The target was a galectin from Otomorpha, possibly a single domain of it: MALRFEASCPDGLCPGWSIIVRGQPTSEANKFEINFLCDQDDRIAFHFNPRFTESDIVCNSFLANQWGQEERCTNFPFGTDEHFQIEIDSDDDNFHVYIDDTKIMQYKHRVKDLKTITKVQVVNDINISSVEITRKHFC

The starting minibinder was: QRRVAYARTPDGTERVPLVEETGDEDTVTRIFEYDDPDFTVRIERTYERDADGRFRLARFVQRFRRR

Co-folded model of the target and the binder:
Amino acid sequence: MALRFEASCPDGLCPGWSIIVRGQPTSEANKFEINFLCDQDDRIAFHFNPRFTESDIVCNSFLANQWGQEERCTNFPFGTDEHFQIEIDSDDDNFHVYIDDTKIMQYKHRVKDLKTITKVQVVNDINISSVEITRKHFC
Amino acid sequence: QRRVAYARTPDGTERVPLVEETGDEDTVTRIFEYDDPDFTVRIERTYERDADGRFRLARFVQRFRRR
Repeated sequence: MALRFEASCPDGLCPGWSIIVRGQPTSEANKFEINFLCDQDDRIAFHFNPRFTESDIVCNSFLANQWGQEERCTNFPFGTDEHFQIEIDSDDDNFHVYIDDTKIMQYKHRVKDLKTITKVQVVNDINISSVEITRKHFC
Repeated sequence: QRRVAYARTPDGTERVPLVEETGDEDTVTRIFEYDDPDFTVRIERTYERDADGRFRLARFVQRFRRR
């Protein structure tokens, strides 16, 4: 596990925050993850996991010391050695994921107390050029 | 308590100095910079004054520039 970026917002990152990750896959990339975590415990509210070896985006949550049901997105818009932009926004009901400004998927909240989602991390086979975390003006 | 004049490196072991501060009475952006072996890392934190008159974090940007 190679931690590439981590940031915490004690007031919560959901709803109404946007994260934008710009970068590209590492050489021979296998997988990378963007995780939204509940700080102070081991819960993962949203695990966003592009897998190059499977050409698939795998999403899940880690609650009560176990993984839930996988949600998979077979629209895999990542190319070898290509820069990308991933935007993840949240509202009261879902995370929304955009890659290069195209809507890719959404993920219904499994953690219902959204204020407990306070940390975001980027892990493994990605070279990051920038991460931008912004509170939406009207949220 | 707040009033942080610096940020920390990703591993949390060192504080990163403030290199620039801009803004007005309602918005403050603080910029921190450090070098690691492969990158210059620039961290920007923007705070906005809320209805109570207190600043709170509104934007965070981290950029990695390969050297």

All structures and binding effects were computed, not measured.

The first mutant, E48→R with F60→R, was predicted to be on par with the starting design, which remained the running best. Binder position 48 traded a salt bridge with target R135 for contact with target F138. Position 60, on the binder's sixth strand, kept its backbone hydrogen bond to target I133, but its side chain moved from target F5 and I133 to A7. The new contacts may have offset the losses.

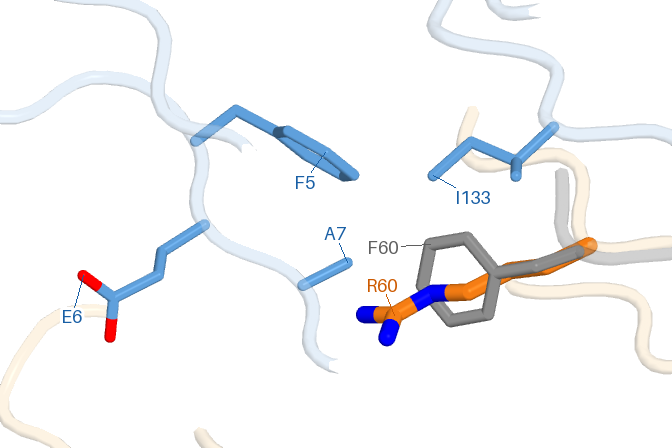
F60→R is shown with target F5, E6, A7 and I133, with the old side chain gray, the new one orange and target residues blue. In every panel, a dashed line is a polar contact in that particular model; the text goes by what most predictions agree on, which may be fewer bonds.

With R56→K in place, predicted binding was about the same, and the mutation was not kept. Binder R56 had sat near the like charge of target R135, whereas lysine made no lasting target contact. Any relief from repulsion apparently mattered little.

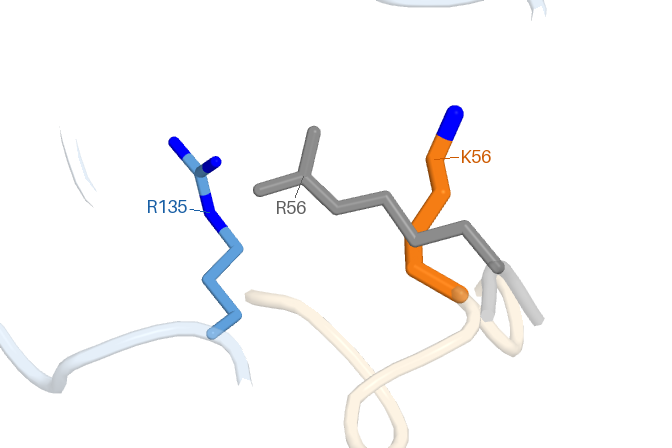
R56→K is shown with target R135.

Carrying Q62→N, the binder was predicted to be weaker than the running best. Binder Q62 had rested against target F5 while pairing its backbone with target V131. Asparagine is one methylene shorter and might have reached F5 less well, but the mutant could not be placed reliably on the target, leaving the cause uncertain. Glutamine stayed.

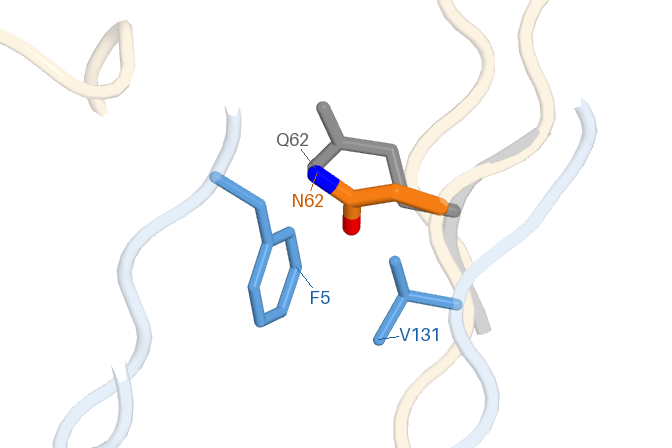
Q62→N is shown with target F5 and V131.

With F60→W, Q62→N and R63→Y in place, computed binding fell, and all were discarded. Binder F60 and Q62 had both leaned on target F5, while binder R63 only grazed target S129 and S130. Again no dependable bound arrangement emerged. Q62→N could have sufficed for the decline, so little could be concluded about either new aromatic residue.

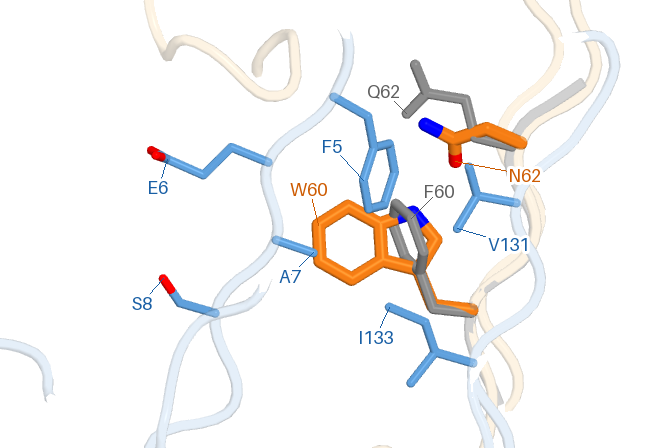
F60→W and Q62→N are overlaid on the earlier design's pose, with target F5, E6, A7, S8, V131 and I133.

The predicted consequence of Y34→W was strengthened binding, making this mutant the running best. Neither side chain, on the binder's fourth strand, touched the target consistently. Elsewhere, binder R8 gained contact with target L3, binder R56 formed a salt bridge with target D11, and binder F64 lost contact with target I128. The larger ring may have acted indirectly, by adjusting how the binder's sheet sat.

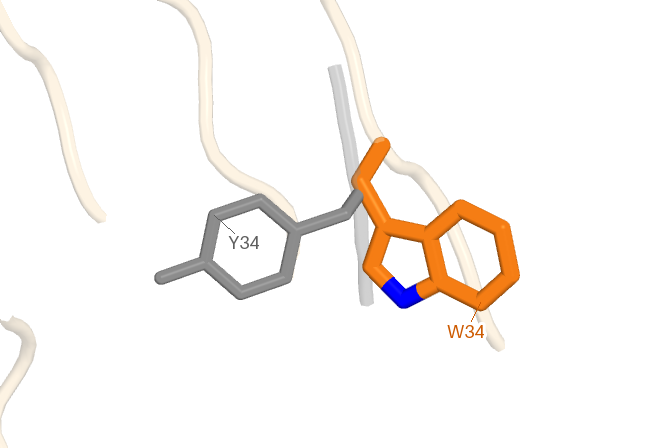
Y34→W is shown, with no target residue near enough to draw.

The mutant combining R8→E, F60→L and Q62→L was modelled as roughly equal to the running best and was not retained. Binder position 8 let go of target L3, R4 and F5. Both leucines preserved their backbone hydrogen bonds, with L60 against target I133 but no longer F5, and L62 against target F5. New contacts from binder P10 to target F5 and binder R59 to target T134 may have compensated.

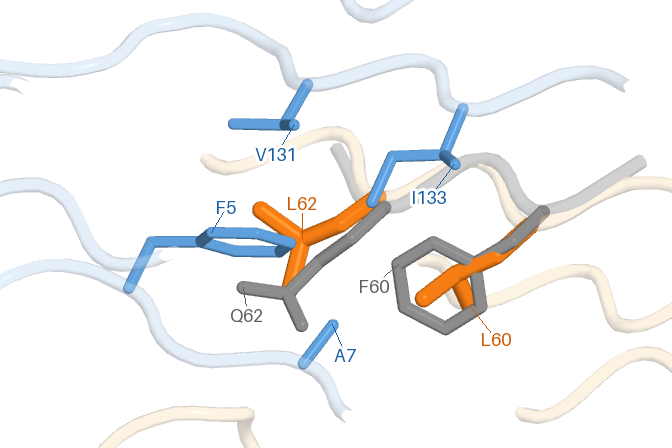
F60→L and Q62→L are shown with target F5, A7, V131 and I133.

With R8→Y, G23→R and F60→I in place, predicted binding was stronger, and all three were carried forward. On the binder's first strand, Y8 covered target L3, R4 and F5 as arginine had, and added packing and a hydrogen bond with target E6. Binder I60 gave up target F5 but kept both packing and backbone pairing with target I133. Binder position 23 still had no stable target contact, while binder L57 gained one with target C9. No single mutation could be credited.

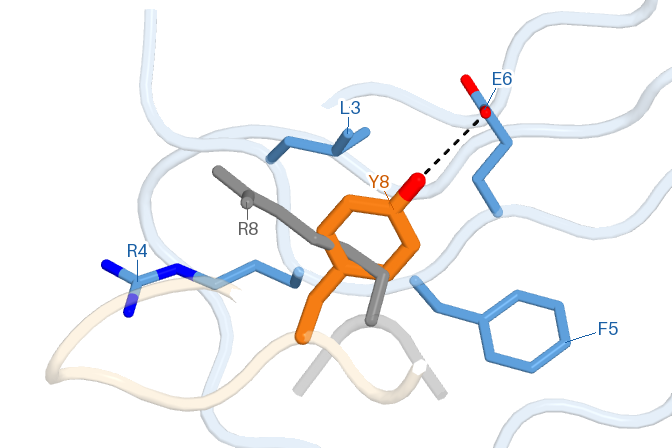
R8→Y is shown with target L3, R4, F5 and E6.

Carrying A58→M, the binder was expected to bind much like the running best, so alanine stayed. Methionine retained the backbone hydrogen bond to target R135 and added packing against target R135 and F138. Extra contact evidently did not guarantee a gain, perhaps because ordering a flexible side chain has a cost.

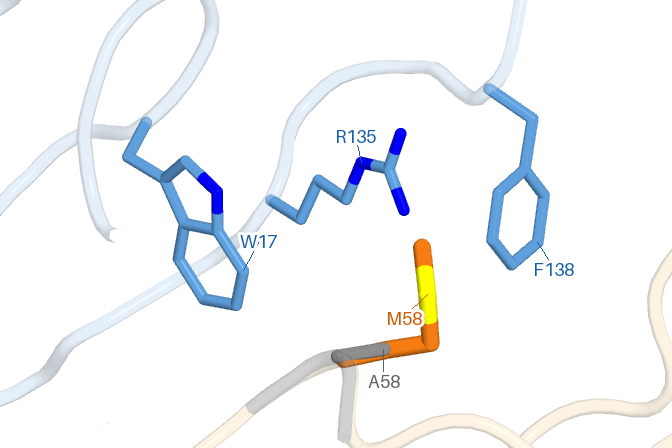
A58→M is shown with target W17, R135 and F138.

With Y8→M in place, modelled binding rose, giving a new running best. Methionine still lay against target L3, R4 and F5 but lost tyrosine's interactions with target E6, including the hydrogen bond. A pliable, nonpolar side chain may have fitted this partly hydrophobic patch better, and an exposed hydrogen bond is often worth little because water competes for it.

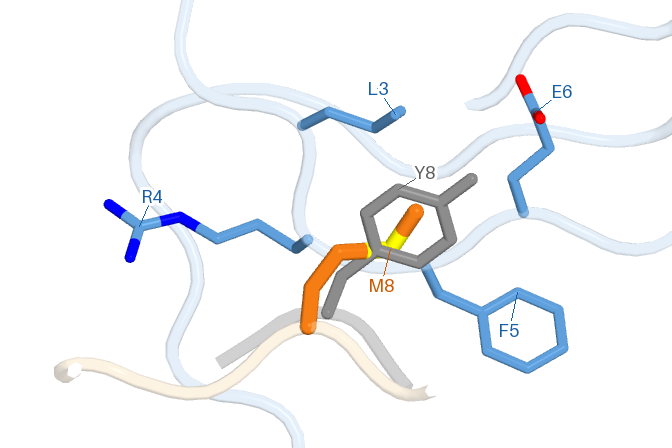
Y8→M is shown with target L3, R4, F5 and E6.

The computed consequence of I60→V was greatly weakened binding, so isoleucine stayed. Valine kept the backbone hydrogen bond to target I133 but no longer packed against that residue. Binder L57 also lost target C9, although binder F64 regained target I128. Removing just one methylene seemed to leave position 60 too short to fill its place.

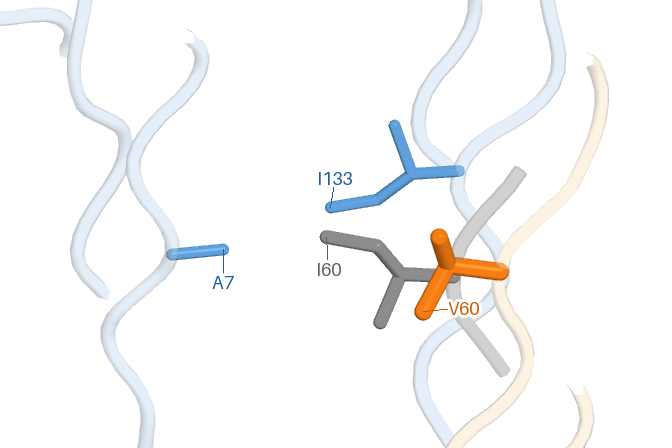
I60→V is shown with target A7 and I133.

The mutant pairing R56→E with R59→H was predicted to bind far more loosely than the running best and was dropped. At binder position 56, a salt bridge with target D11 became a meeting of negative charges. Binder H59 hydrogen-bonded to target E132 and touched target E132 and T134, but lacked arginine's salt bridge to E132. Both mutations removed positive charge near acidic target residues, a plausible cause, though their shares could not be separated.

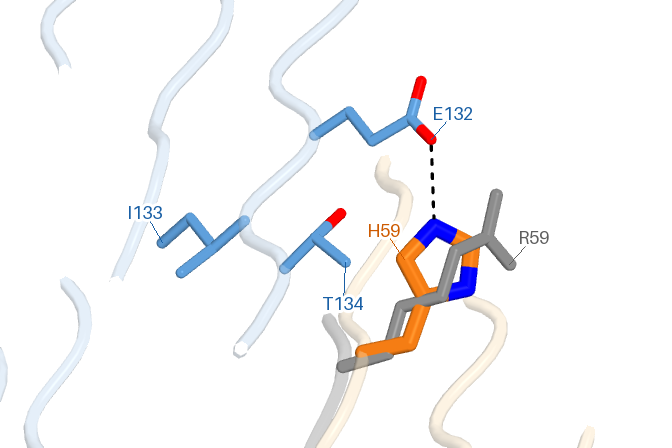
R59→H is shown with target E132, I133 and T134.

With R63→E and F64→Q in place, computed binding was stronger, and this mutant became the running best. Binder position 63 still only brushed target S129 and S130, and position 64 kept its backbone hydrogen bond to target S129. These unchanged contacts did not explain the gain or show which mutation supplied it.

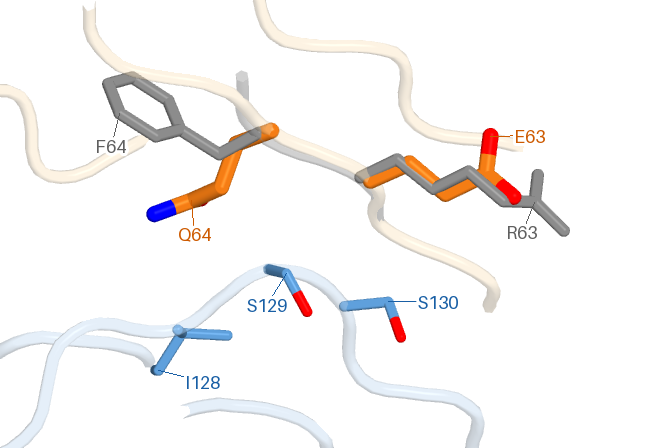
F64→Q and R63→E are shown with target I128, S129 and S130.

Carrying F39→W and Q64→Y, the binder was predicted to be weaker, and neither mutation was kept. Position 39, on the binder's fifth strand, had no persistent target contact before or after. Binder Y64 retained backbone pairing with target S129 and added contact with target I128, while binder R59 reached target T134. The added contacts left the decline unexplained.

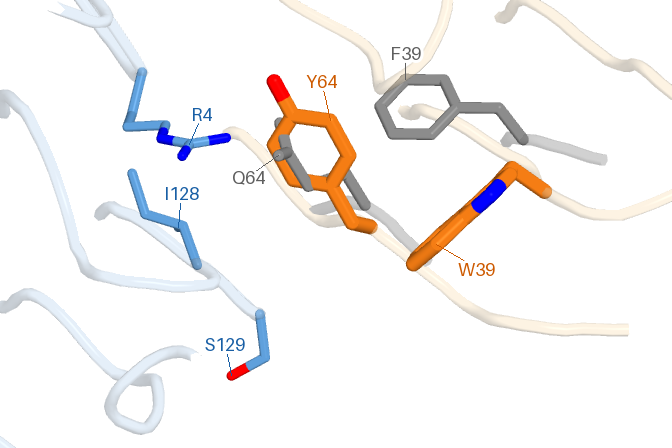
Q64→Y and F39→W are shown with target R4, I128 and S129.

With M8→Y and Q64→Y in place, predicted binding fell sharply, and the running best stood. Binder Y64 settled against target I128 and S129 and hydrogen-bonded to the backbone of target R4. Binder Y8, however, lost methionine's hold on target L3, R4 and F5, which may have outweighed those additions.

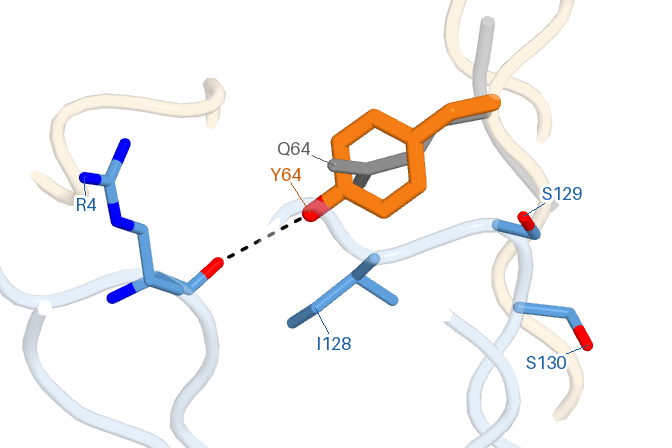
Q64→Y is shown with target R4, I128, S129 and S130.

The modelled consequence of M8→Y alone was greatly weakened binding, so methionine stayed. Tyrosine again failed to engage target L3, R4 and F5, and a large drop thus did not require Q64→Y. Tyrosine had reached this patch before binder positions 63 and 64 changed, suggesting that its fit depended on the rest of the sequence.

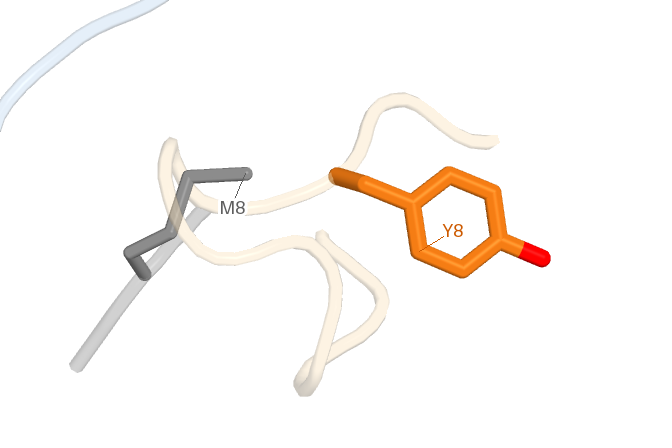
M8→Y is shown with the old binder overlaid on the new pose and no target residue near enough to draw.

The R59→W mutant was predicted to bind much more loosely than the running best and was discarded. Arginine's salt bridge with target E132 disappeared, and tryptophan only skimmed target I133 and T134. Together with the earlier mutant containing histidine here, this suggested that the position needed positive charge more than bulk.

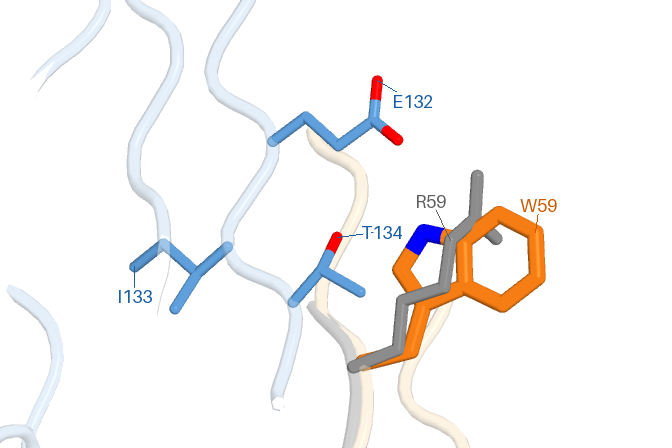
R59→W is shown with target E132, I133 and T134.

With Q62→A in place, computed binding was far weaker, and glutamine was retained. Alanine still touched target F5 and paired with the backbone of target V131, but the binder shifted and its M8 lost contact with target R4. Side-chain length may have helped seat the binder: the shorter asparagine had also fared poorly, although leucine was tolerated alongside other mutations.

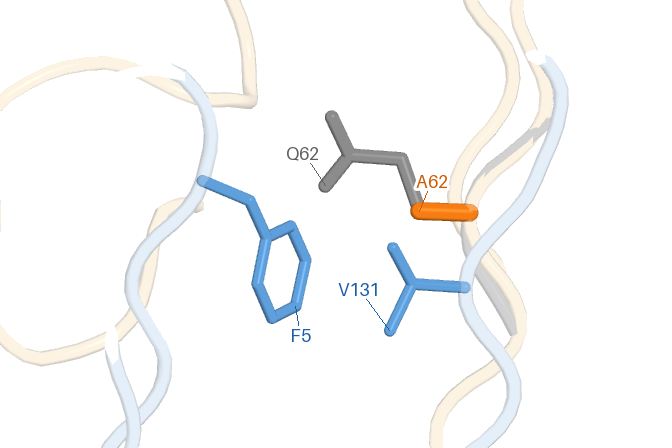
Q62→A is shown with target F5 and V131.

The best design overall came from the twelfth mutant and carried R8→M, G23→R, Y34→W, F60→I, R63→E and F64→Q. It was predicted to bind far better than the start, with a confidently modelled interface.

Its sequence was: QRRVAYAMTPDGTERVPLVEETRDEDTVTRIFEWDDPDFTVRIERTYERDADGRFRLARIVQEQRRR

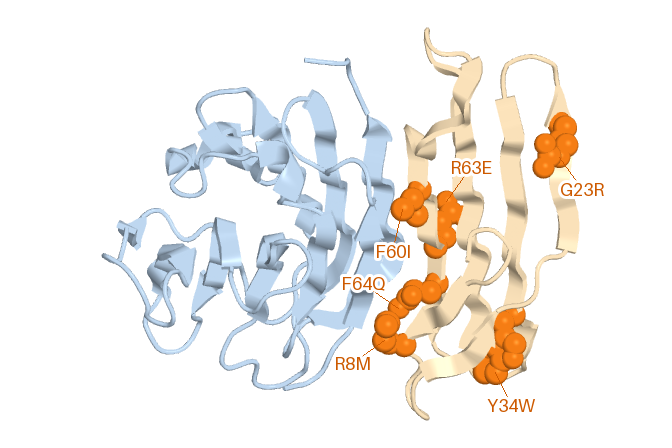
The final complex is shown with the target pale blue, the binder pale orange and the side chains that differ from the start as orange spheres.

The predictions favored a binder strand paired along the target's strand, through backbone hydrogen bonds from binder positions 58, 60, 62 and 64 to target R135, I133, V131 and S129, respectively. Around that framework they favored methionine at 8 against target L3, R4 and F5, arginine at 59 opposite target E132, a side chain large enough at 60, such as isoleucine against target I133, and glutamine's reach at 62 toward target F5. Binder L57 and V61 added packing on target C9 and E132, respectively, while binder E48's salt bridge with target R135 appeared replaceable. Binder W34 and the E63/Q64 pair were favored for less evident reasons.

The changes to avoid in the binder, according to the predictions, were shrinking position 60 to valine or 62 to alanine or asparagine, removing positive charge facing the target's acidic residues, and replacing M8 with tyrosine. Extra bulk at 58 brought no predicted benefit, and tyrosine at 64 appeared only in losing combinations.